# Shaping an antibody Fv against a Pseudoalteromonas BrnT family toxin

This site on a BrnT family toxin, from an unclassified Pseudoalteromonas, posed a problem of mixed chemistry. Acidic and basic side chains lay among aromatic and aliphatic ones, so a binder had to cover greasy surface without burying unpaired charges. Nothing here was measured: structures and outcomes alike were computed.

Target sequence: MEFEWDDPLRQERRDIRNNYGEPRYQTIGKGPVGILFVVYTVRVYELGKPINRLISVRRANKKEILQYESRTFARGLQNER

Starting Fv: VH: QVQLKQSGAELMKPGASVKISCKATGYTFTSYRMEWVKQRPGHGLEWIGEIYPKSGVTNYNEKFKGKATLTADTSSNTAYMQLSSLTSEDSAVYYCARGRDSGRLFVGPLSFDFWGQGTSVTVSS VL: DIQLTQSPASLSASVGETVTITCRASGNIDYRLAWYQQKQGKSPQLLVYNAAVLEDGVPSRFSGSGSGTQYSLKINSLQPEDFGNYYCQHWENFTVTFGGGTKLELK

The predicted pose of the binder on its target:
């Protein structure tokens, strides 16, 4: 089951729902069973490239699907989850 | 080996339209975004928009919606930008550039790693 | 939308000096920043992406750094070929923004 990281309509925003002790990002895009909502974090090594680390994957809810379709996810209010 | 070759300079009259080509060689055309950038003296670099050649999906800077139209022909590995209703404000050098996507990192092309040589468009007053 | 402010707008330096160019974002951009060099009459060339990753073939005297809203490009031991214009770039979703540029001139 693969999230389409190269989805041309993929969008993202910083996850501000909680204090996680490190930055987390919410991204929304296509998957095999519809639109998925993915949380990940990014680490930057001193001598290397940034690396993402997947935190969670779920199906997007109705509001999130609307934001994806209207290209407004980055500006949308974040739901608690 | 990667090369983006743009069409030649254009001298245009106000109100006309112009179509600039950007032919890609040395890589898989459908695997990368194609970006378009405007440069006028005193205005720096302005992003116009992008196209994903595989899907035909486009994203435009709001400032250029209605002015620029981006297309791609995957059979000839050529991207096109059409500028409509030309005015003197459209006189500039226009670049195409390859957008490198991180894949599993942040949304968007992380960089424009190869650029065309530029196409000068001059709109007479 | 994110705005990028480059400083200084112009800078005079001698061969062999070390210079730093800065790019400040109006909001947190989390390493989504690249640096380009443009010599007079030429196309821009990528130097650094992801804030700190040097593009293949770029001399190691160039380095990028920063986090959050503040980023820098450092050029150690300037060479004659390093004079020209430098631009930072940010990408977020469907928006690409360039800084206003920094002109690096021979003193």
């Amino acid at each position: 089951m693969e999230f389409e990281w190269d989805d041309p309509l993929r969008q993202e925003r910083r996850d501000i729902r909680n204090n996680y002790g490190e930055p987390r990002y919410q991204t929304i895009g296509k998957g095999p069973v519809g639109i998925l909502f993915v949380v990940y974090t990014v680490r930057v090594y001193e001598l290397g490239k940034p690396i993402n680390r997947l935190i969670s994957v779920r199906r997007a809810n109705k509001k999130e699907i609307l934001q994806y379709e209207s290209r407004t996810f980055a500006r949308g209010l974040q739901n608690e989850r | 080996q990667v090369q983006l070759k743009q069409s030649g300079a254009e001298l245009m009259k106000p109100g006309a339209s112009v179509k600039i080509s950007c032919k890609a060689t040395g890589y898989t055309f459908t695997s990368y975004r194609m970006e378009w950038v405007k440069q006028r003296p005193g205005h720096g670099l302005e992003w116009i928009g992008e196209i994903y050649p595989k899907s035909g999906v486009t994203n435009y800077n709001e400032k250029f919606k209605g002015k620029a139209t981006l297309t791609a022909d995957t059979s000839s590995n050529t991207a096109y930008m059409q500028l409509s209703s030309l005015t003197s404000e459209d006189s500039a050098v226009y670049y195409c550039a390859r957008g490198r996507d991180s894949g599993r990192l942040f949304v968007g092309p992380l960089s424009f790693d190869f650029w065309g040589q530029g196409t000068s468009v001059t709109v007479s007053s | 939308d994110i705005q990028l402010t480059q400083s200084p707008a112009s800078l005079s330096a001698s061969v062999g000096e070390t210079v730093t160019i800065t790019c400040r974002a109006s909001g947190n951009i989390d390493y989504r920043l690249a640096w380009y060099q443009q010599k007079q009459g030429k196309s821009p060339q990528l130097l650094v992406y992801n804030a700190a990753v040097l593009e293949d073939g770029v001399p190691s005297r160039f380095s990028g750094s920063g986090s959050g809203t503040q980023y820098s490009l450092k050029i150690n031991s300037l060479q004659p070929e390093d004079f020209g214009n430098y631009y930072c770039q940010h990408w977020e979703n469907f928006t690409v923004t360039f800084g206003g540029g920094t002109k690096l001139e021979l003193k």

H: and L: mark the binder's heavy and light chains, each numbered sequentially, and unprefixed residues belong to the target. The starting design was the first lead.

## Step 1: H:S55Y

The model suggested that H:S55Y left affinity about where it was. In CDR-H2, serine had only grazed P8, whereas tyrosine packed against it. Aromatic rings suit proline, but H:Y52 and H:V57 already touched P8, so a third partner perhaps added little. The swap was not kept.

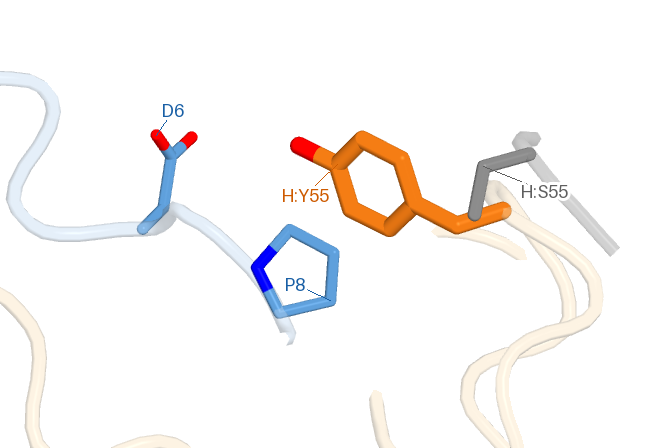
H:S55Y beside D6 and P8, with the old side chain gray, the new one orange and target residues blue. The close-ups each come from a single predicted structure, whose polar contacts are dashed; the discussion ignores those that don't recur across predictions.

## Step 2: H:F106V, L:R32W, L:Y49S

With H:F106V, L:R32W and L:Y49S, the binder was a far weaker predicted hit than the current lead. In CDR-H3, H:F106 had rested on E12, Y25 and V42, while L:R32 in CDR-L1 had formed a salt bridge with E12. Framework residue L:Y49 had brushed K49. The variant could not be placed reliably, though losing both a packing ring and a charge pair was a plausible cause.

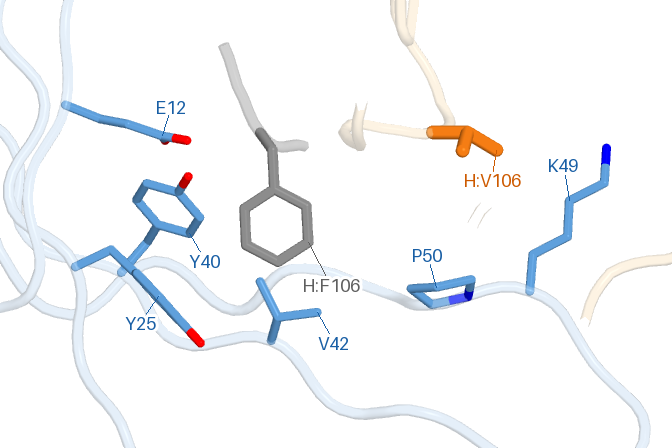
H:F106V laid onto the earlier pose, near E12, Y25 and V42.

## Step 3: H:F106Y, H:V107P, L:R32K

For H:F106Y, H:V107P and L:R32K, the computed verdict was a gain. H:Y106 kept the packing on Y25, gave up E12 and V42, and made a backbone hydrogen bond to R10. H:P107 still lay against R10, Q11 and E12 but, lacking an amide hydrogen, lost valine's backbone bond to E12. L:K32 found no steady partner, while H:L105 gained a backbone bond to Y40.

Proline may have stiffened CDR-H3 usefully, but no swap could be credited alone. All three entered the lead.

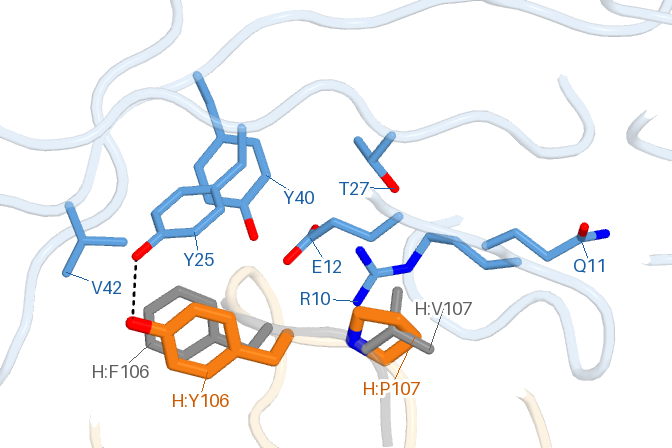
H:F106Y and H:V107P among R10, Q11, E12 and Y25.

## Step 4: H:V57Y, L:D30I, L:N50Y

Modelling put affinity far lower after H:V57Y, L:D30I and L:N50Y, and gave no trustworthy pose. H:V57 had packed on P8, and L:N50 in CDR-L2 had skimmed P50. In CDR-L1, L:D30 had paired with R14 and hydrogen-bonded to Y25. Isoleucine can do neither, making it a suspect, although either bulky tyrosine could have contributed.

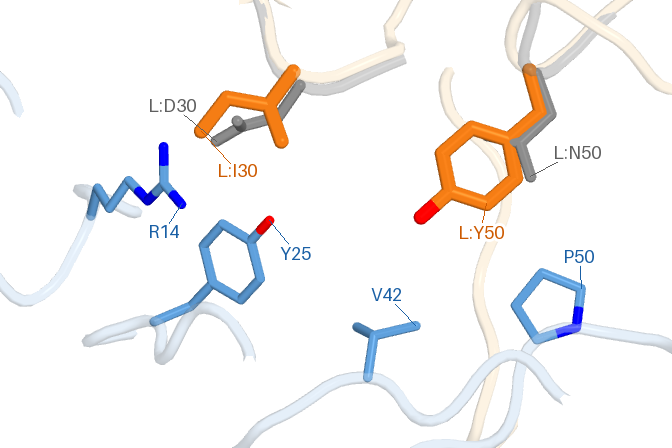
L:D30I and L:N50Y laid onto the earlier pose, near R14, Y25 and P50.

## Step 5: H:L105S, H:P107Y, L:F94H

The binder carrying H:L105S, H:P107Y and L:F94H was predicted to be a much weaker hit. H:L105 had covered V42, P50 and N52, H:P107 had lain along R10 to E12, and L:F94 in CDR-L3 had met L9, Q11 and R71. With the new pose uncertain, I could only infer that two more polar side chains and the loss of proline's constraint had undermined the packing.

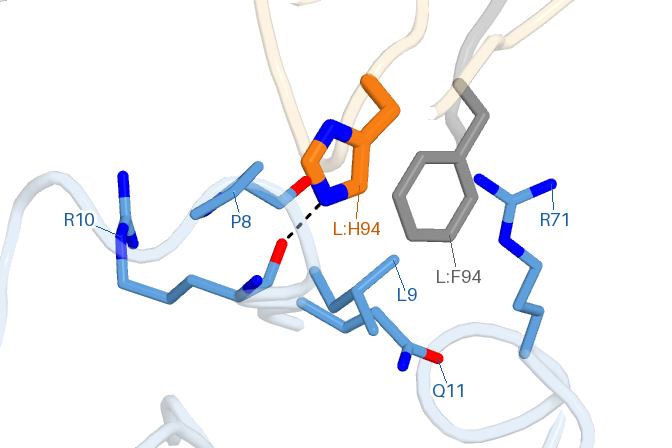
L:F94H near L9, Q11 and R71.

## Step 6: H:D101K

H:D101K earned a computed verdict of gain. The CDR-H3 aspartate had had no steady partner, and lysine only just reached D6, but the pose shifted. H:R33 in CDR-H1 formed a salt bridge with D6, while H:S102 packed on W5 and bonded to D6 through its backbone. The backbone bonds from H:R104 to N52 and from H:L105 to R10 and Y40 were lost.

Reversing the charge probably relieved repulsion and let the heavy chain settle around acidic D6. The swap was kept.

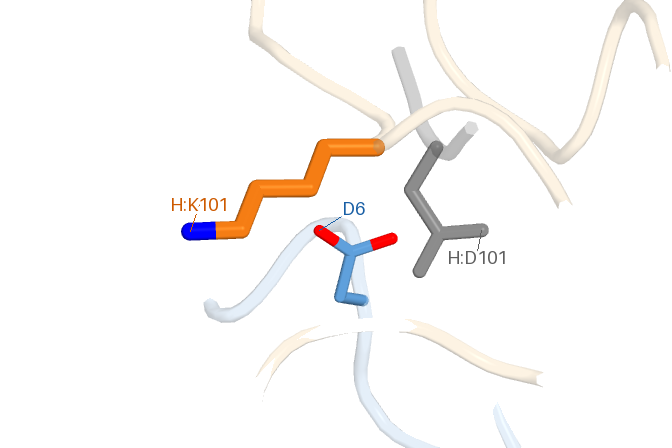
H:D101K beside D6, with the old binder laid onto the new pose.

## Step 7: H:S55Y, H:G103M, H:P107V

According to the model, H:S55Y, H:G103M and H:P107V raised affinity. H:Y55 again packed on P8, and H:M103, like the glycine before it, hardly touched W5. In the shifted pose, H:P107 had contacted W5, Y40 and N52, and the restored valine kept the two aromatics.

H:Y52 gained a hydrogen bond and packing with D6, and H:K101 packed there too. H:S102 lost its W5 packing and one D6 bond, and H:L105 left I51. A closer fit around D6 may have explained the gain, but the swaps were not separable. All three were carried forward.

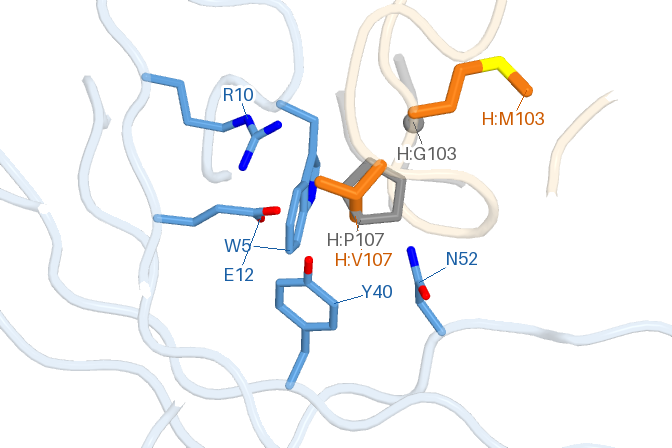
H:P107V and H:G103M near W5, Y40 and N52.

## Step 8: H:V107F

With H:V107F, the binder was a predicted hit comparable to the current lead. Phenylalanine kept W5 and Y40 and added N52, while H:L105 regained I51. The position apparently accepted a larger hydrophobe without rewarding it, so valine stayed.

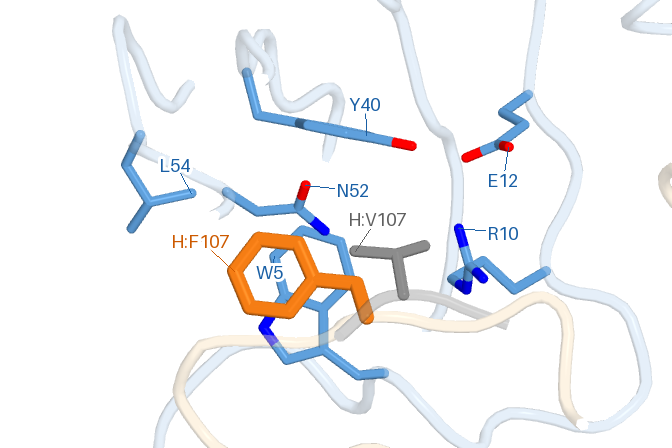
H:V107F near W5, Y40 and N52.

## Step 9: H:V57Y, H:S102I, L:F94N

The computed verdict on H:V57Y, H:S102I and L:F94N was a large loss. H:Y57 left P8 for L9 and R71. H:I102 packed on W5 and kept backbone bonding to D6, but lost serine's bond to the W5 backbone. L:N94 barely reached Q11, abandoning L9 and R71.

H:Y52 also let go of D6, and H:K101 lost the salt bridge it made there in the lead. New CDR-H3 contacts with V42, I51 and N52 seemingly could not compensate.

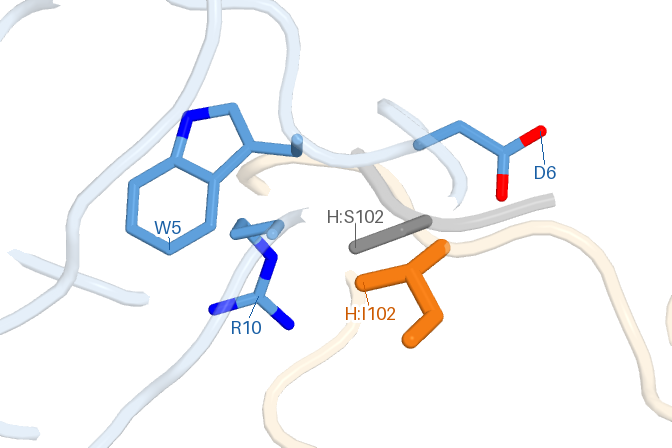
H:S102I beside W5, D6 and R10.

## Step 10: H:Y52I, H:Y106L, L:I29V

The model suggested that H:Y52I, H:Y106L and L:I29V left affinity far lower. H:I52 kept P8 but had no hydroxyl for D6, and the salt bridge between H:R33 and D6 vanished too. H:Y106 had by then only skimmed P50, I51 and N52, as L:I29 had Y25, and neither replacement held a steady contact. The damage around D6 seemed the likeliest cause.

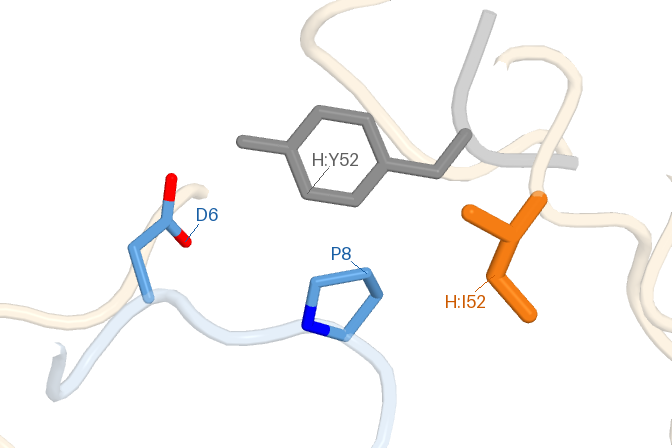
H:Y52I beside D6 and P8.

## Step 11: H:R33N, H:V57I, L:N50R

H:R33N, H:V57I and L:N50R made a far weaker predicted hit. Short, neutral H:N33 lost arginine's bridge to D6, H:I57 moved from P8 to L9, and L:R50 lost even asparagine's light touch on P50. The pose shifted, with CDR-H3 bonding to R10 as H:Y52 released D6. This suggested that H:R33 helped set the pose, though it was never changed alone.

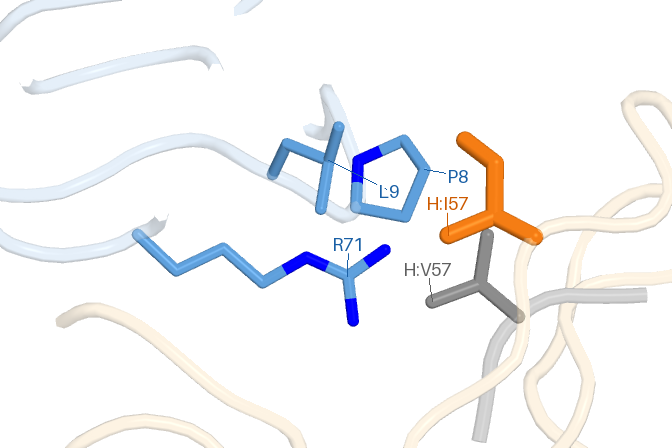
H:V57I near P8, L9 and R71.

## Step 12: H:R33L, H:Y55Q, L:D30N

For H:R33L, H:Y55Q and L:D30N, the prediction was a heavy loss. H:L33 traded the D6 salt bridge for packing on P8, and H:Q55 left P8 to graze L9. L:N30 packed on P23, Y25 and V42, but lost the R14 bridge and the hydrogen bond to Y25. H:Y52 again came off D6. Added packing apparently could not replace two charge pairs.

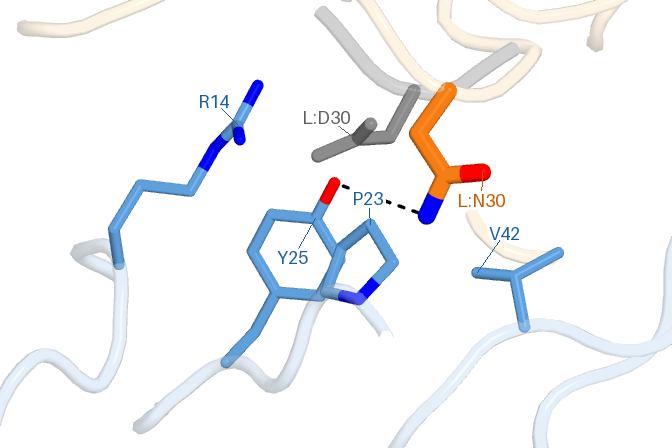
L:D30N among R14, P23, Y25 and V42.

## Step 13: L:N50V

Modelled affinity after L:N50V stayed roughly level. Valine turned asparagine's glancing contact with P50 into proper packing, a sensible nonpolar match that was perhaps too small to matter. The current lead stood.

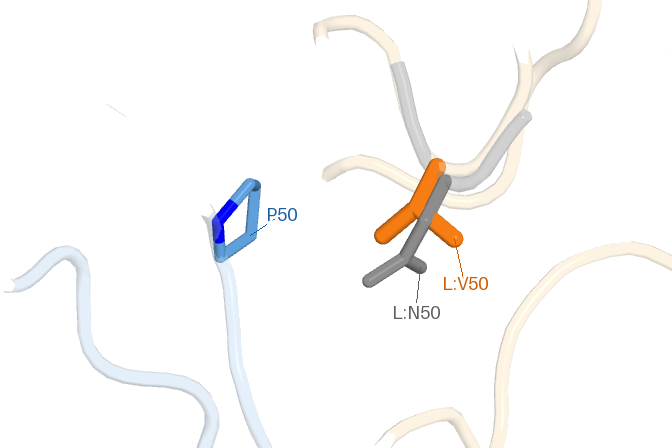
L:N50V beside P50.

## Step 14: H:N59V, H:M103R, L:F94N

With H:N59V, H:M103R and L:F94N, the predicted hit was much weaker. In CDR-H2, H:V59 could not keep asparagine's hydrogen bond to R71. H:R103 stayed marginal near W5 and N52, and L:N94 replaced the ring's packing with faint contacts to Q11, E12 and A74. Loosening the hold on L9 and R71 may have unsettled CDR-H2, since H:Y52 lost D6 and H:V57 slid from P8 to L9.

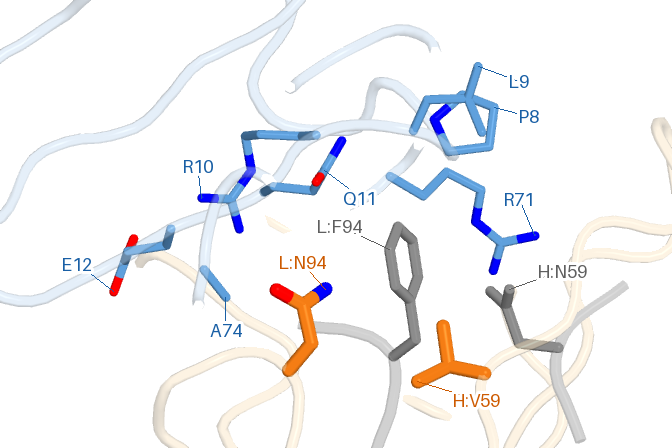
L:F94N and H:N59V near L9, Q11 and R71.

## Step 15: H:Y52K, H:S102E, H:Y106S

The computed verdict on H:Y52K, H:S102E and H:Y106S was a large loss. H:K52 kept P8 and replaced tyrosine's hydrogen bond to D6 with a salt bridge, but H:K101 lost its own. H:E102 paired with R10 and packed on W5, giving up serine's hydrogen bonds to W5 and D6. H:S106 made no steady contact, and H:V107 left W5 and Y40 for V42. The new charge pairs seemed to displace existing contacts rather than add to them.

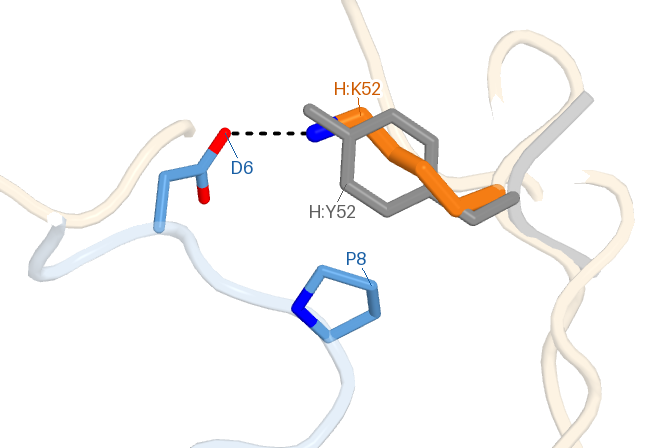
H:Y52K beside D6 and P8.

## What this target wants

The best design came from step 7, with a confidently modelled interface and predicted binding far better than at the start. It carried H:S55Y, H:D101K, H:G103M, H:F106Y and L:R32K, with H:107 back at valine.

Final Fv: VH: QVQLKQSGAELMKPGASVKISCKATGYTFTSYRMEWVKQRPGHGLEWIGEIYPKYGVTNYNEKFKGKATLTADTSSNTAYMQLSSLTSEDSAVYYCARGRKSMRLYVGPLSFDFWGQGTSVTVSS VL: DIQLTQSPASLSASVGETVTITCRASGNIDYKLAWYQQKQGKSPQLLVYNAAVLEDGVPSRFSGSGSGTQYSLKINSLQPEDFGNYYCQHWENFTVTFGGGTKLELK

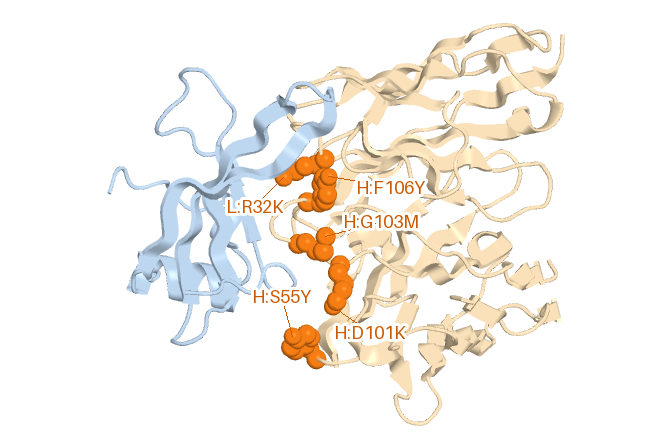
The final complex, with the target pale blue, the binder pale orange and changed side chains as orange spheres.

The predictions favored surrounding D6 with positive charge at H:33 and H:101, a tyrosine hydroxyl at H:52 and a small polar residue at H:102. Only H:D101K improved the design as a single swap, so the other preferences were inferred from combinations and contacts.

The favored design also paired L:D30 with R14, L:K32 with E12 and H:N59 with R71. For packing, it set H:Y52, H:Y55 and H:V57 on P8, L:F94 on L9, Q11 and R71, L:Y31 on V42, V44 and P50, and valine at H:107 on W5 and Y40, where phenylalanine did about as well.

The predictions argued against an acid at H:101 and against combinations that neutralized H:R33 or L:D30, replaced H:Y52 or made L:F94 polar. Extra packing alone brought no clear predicted benefit, and every large loss after step 7 gave up a contact with D6.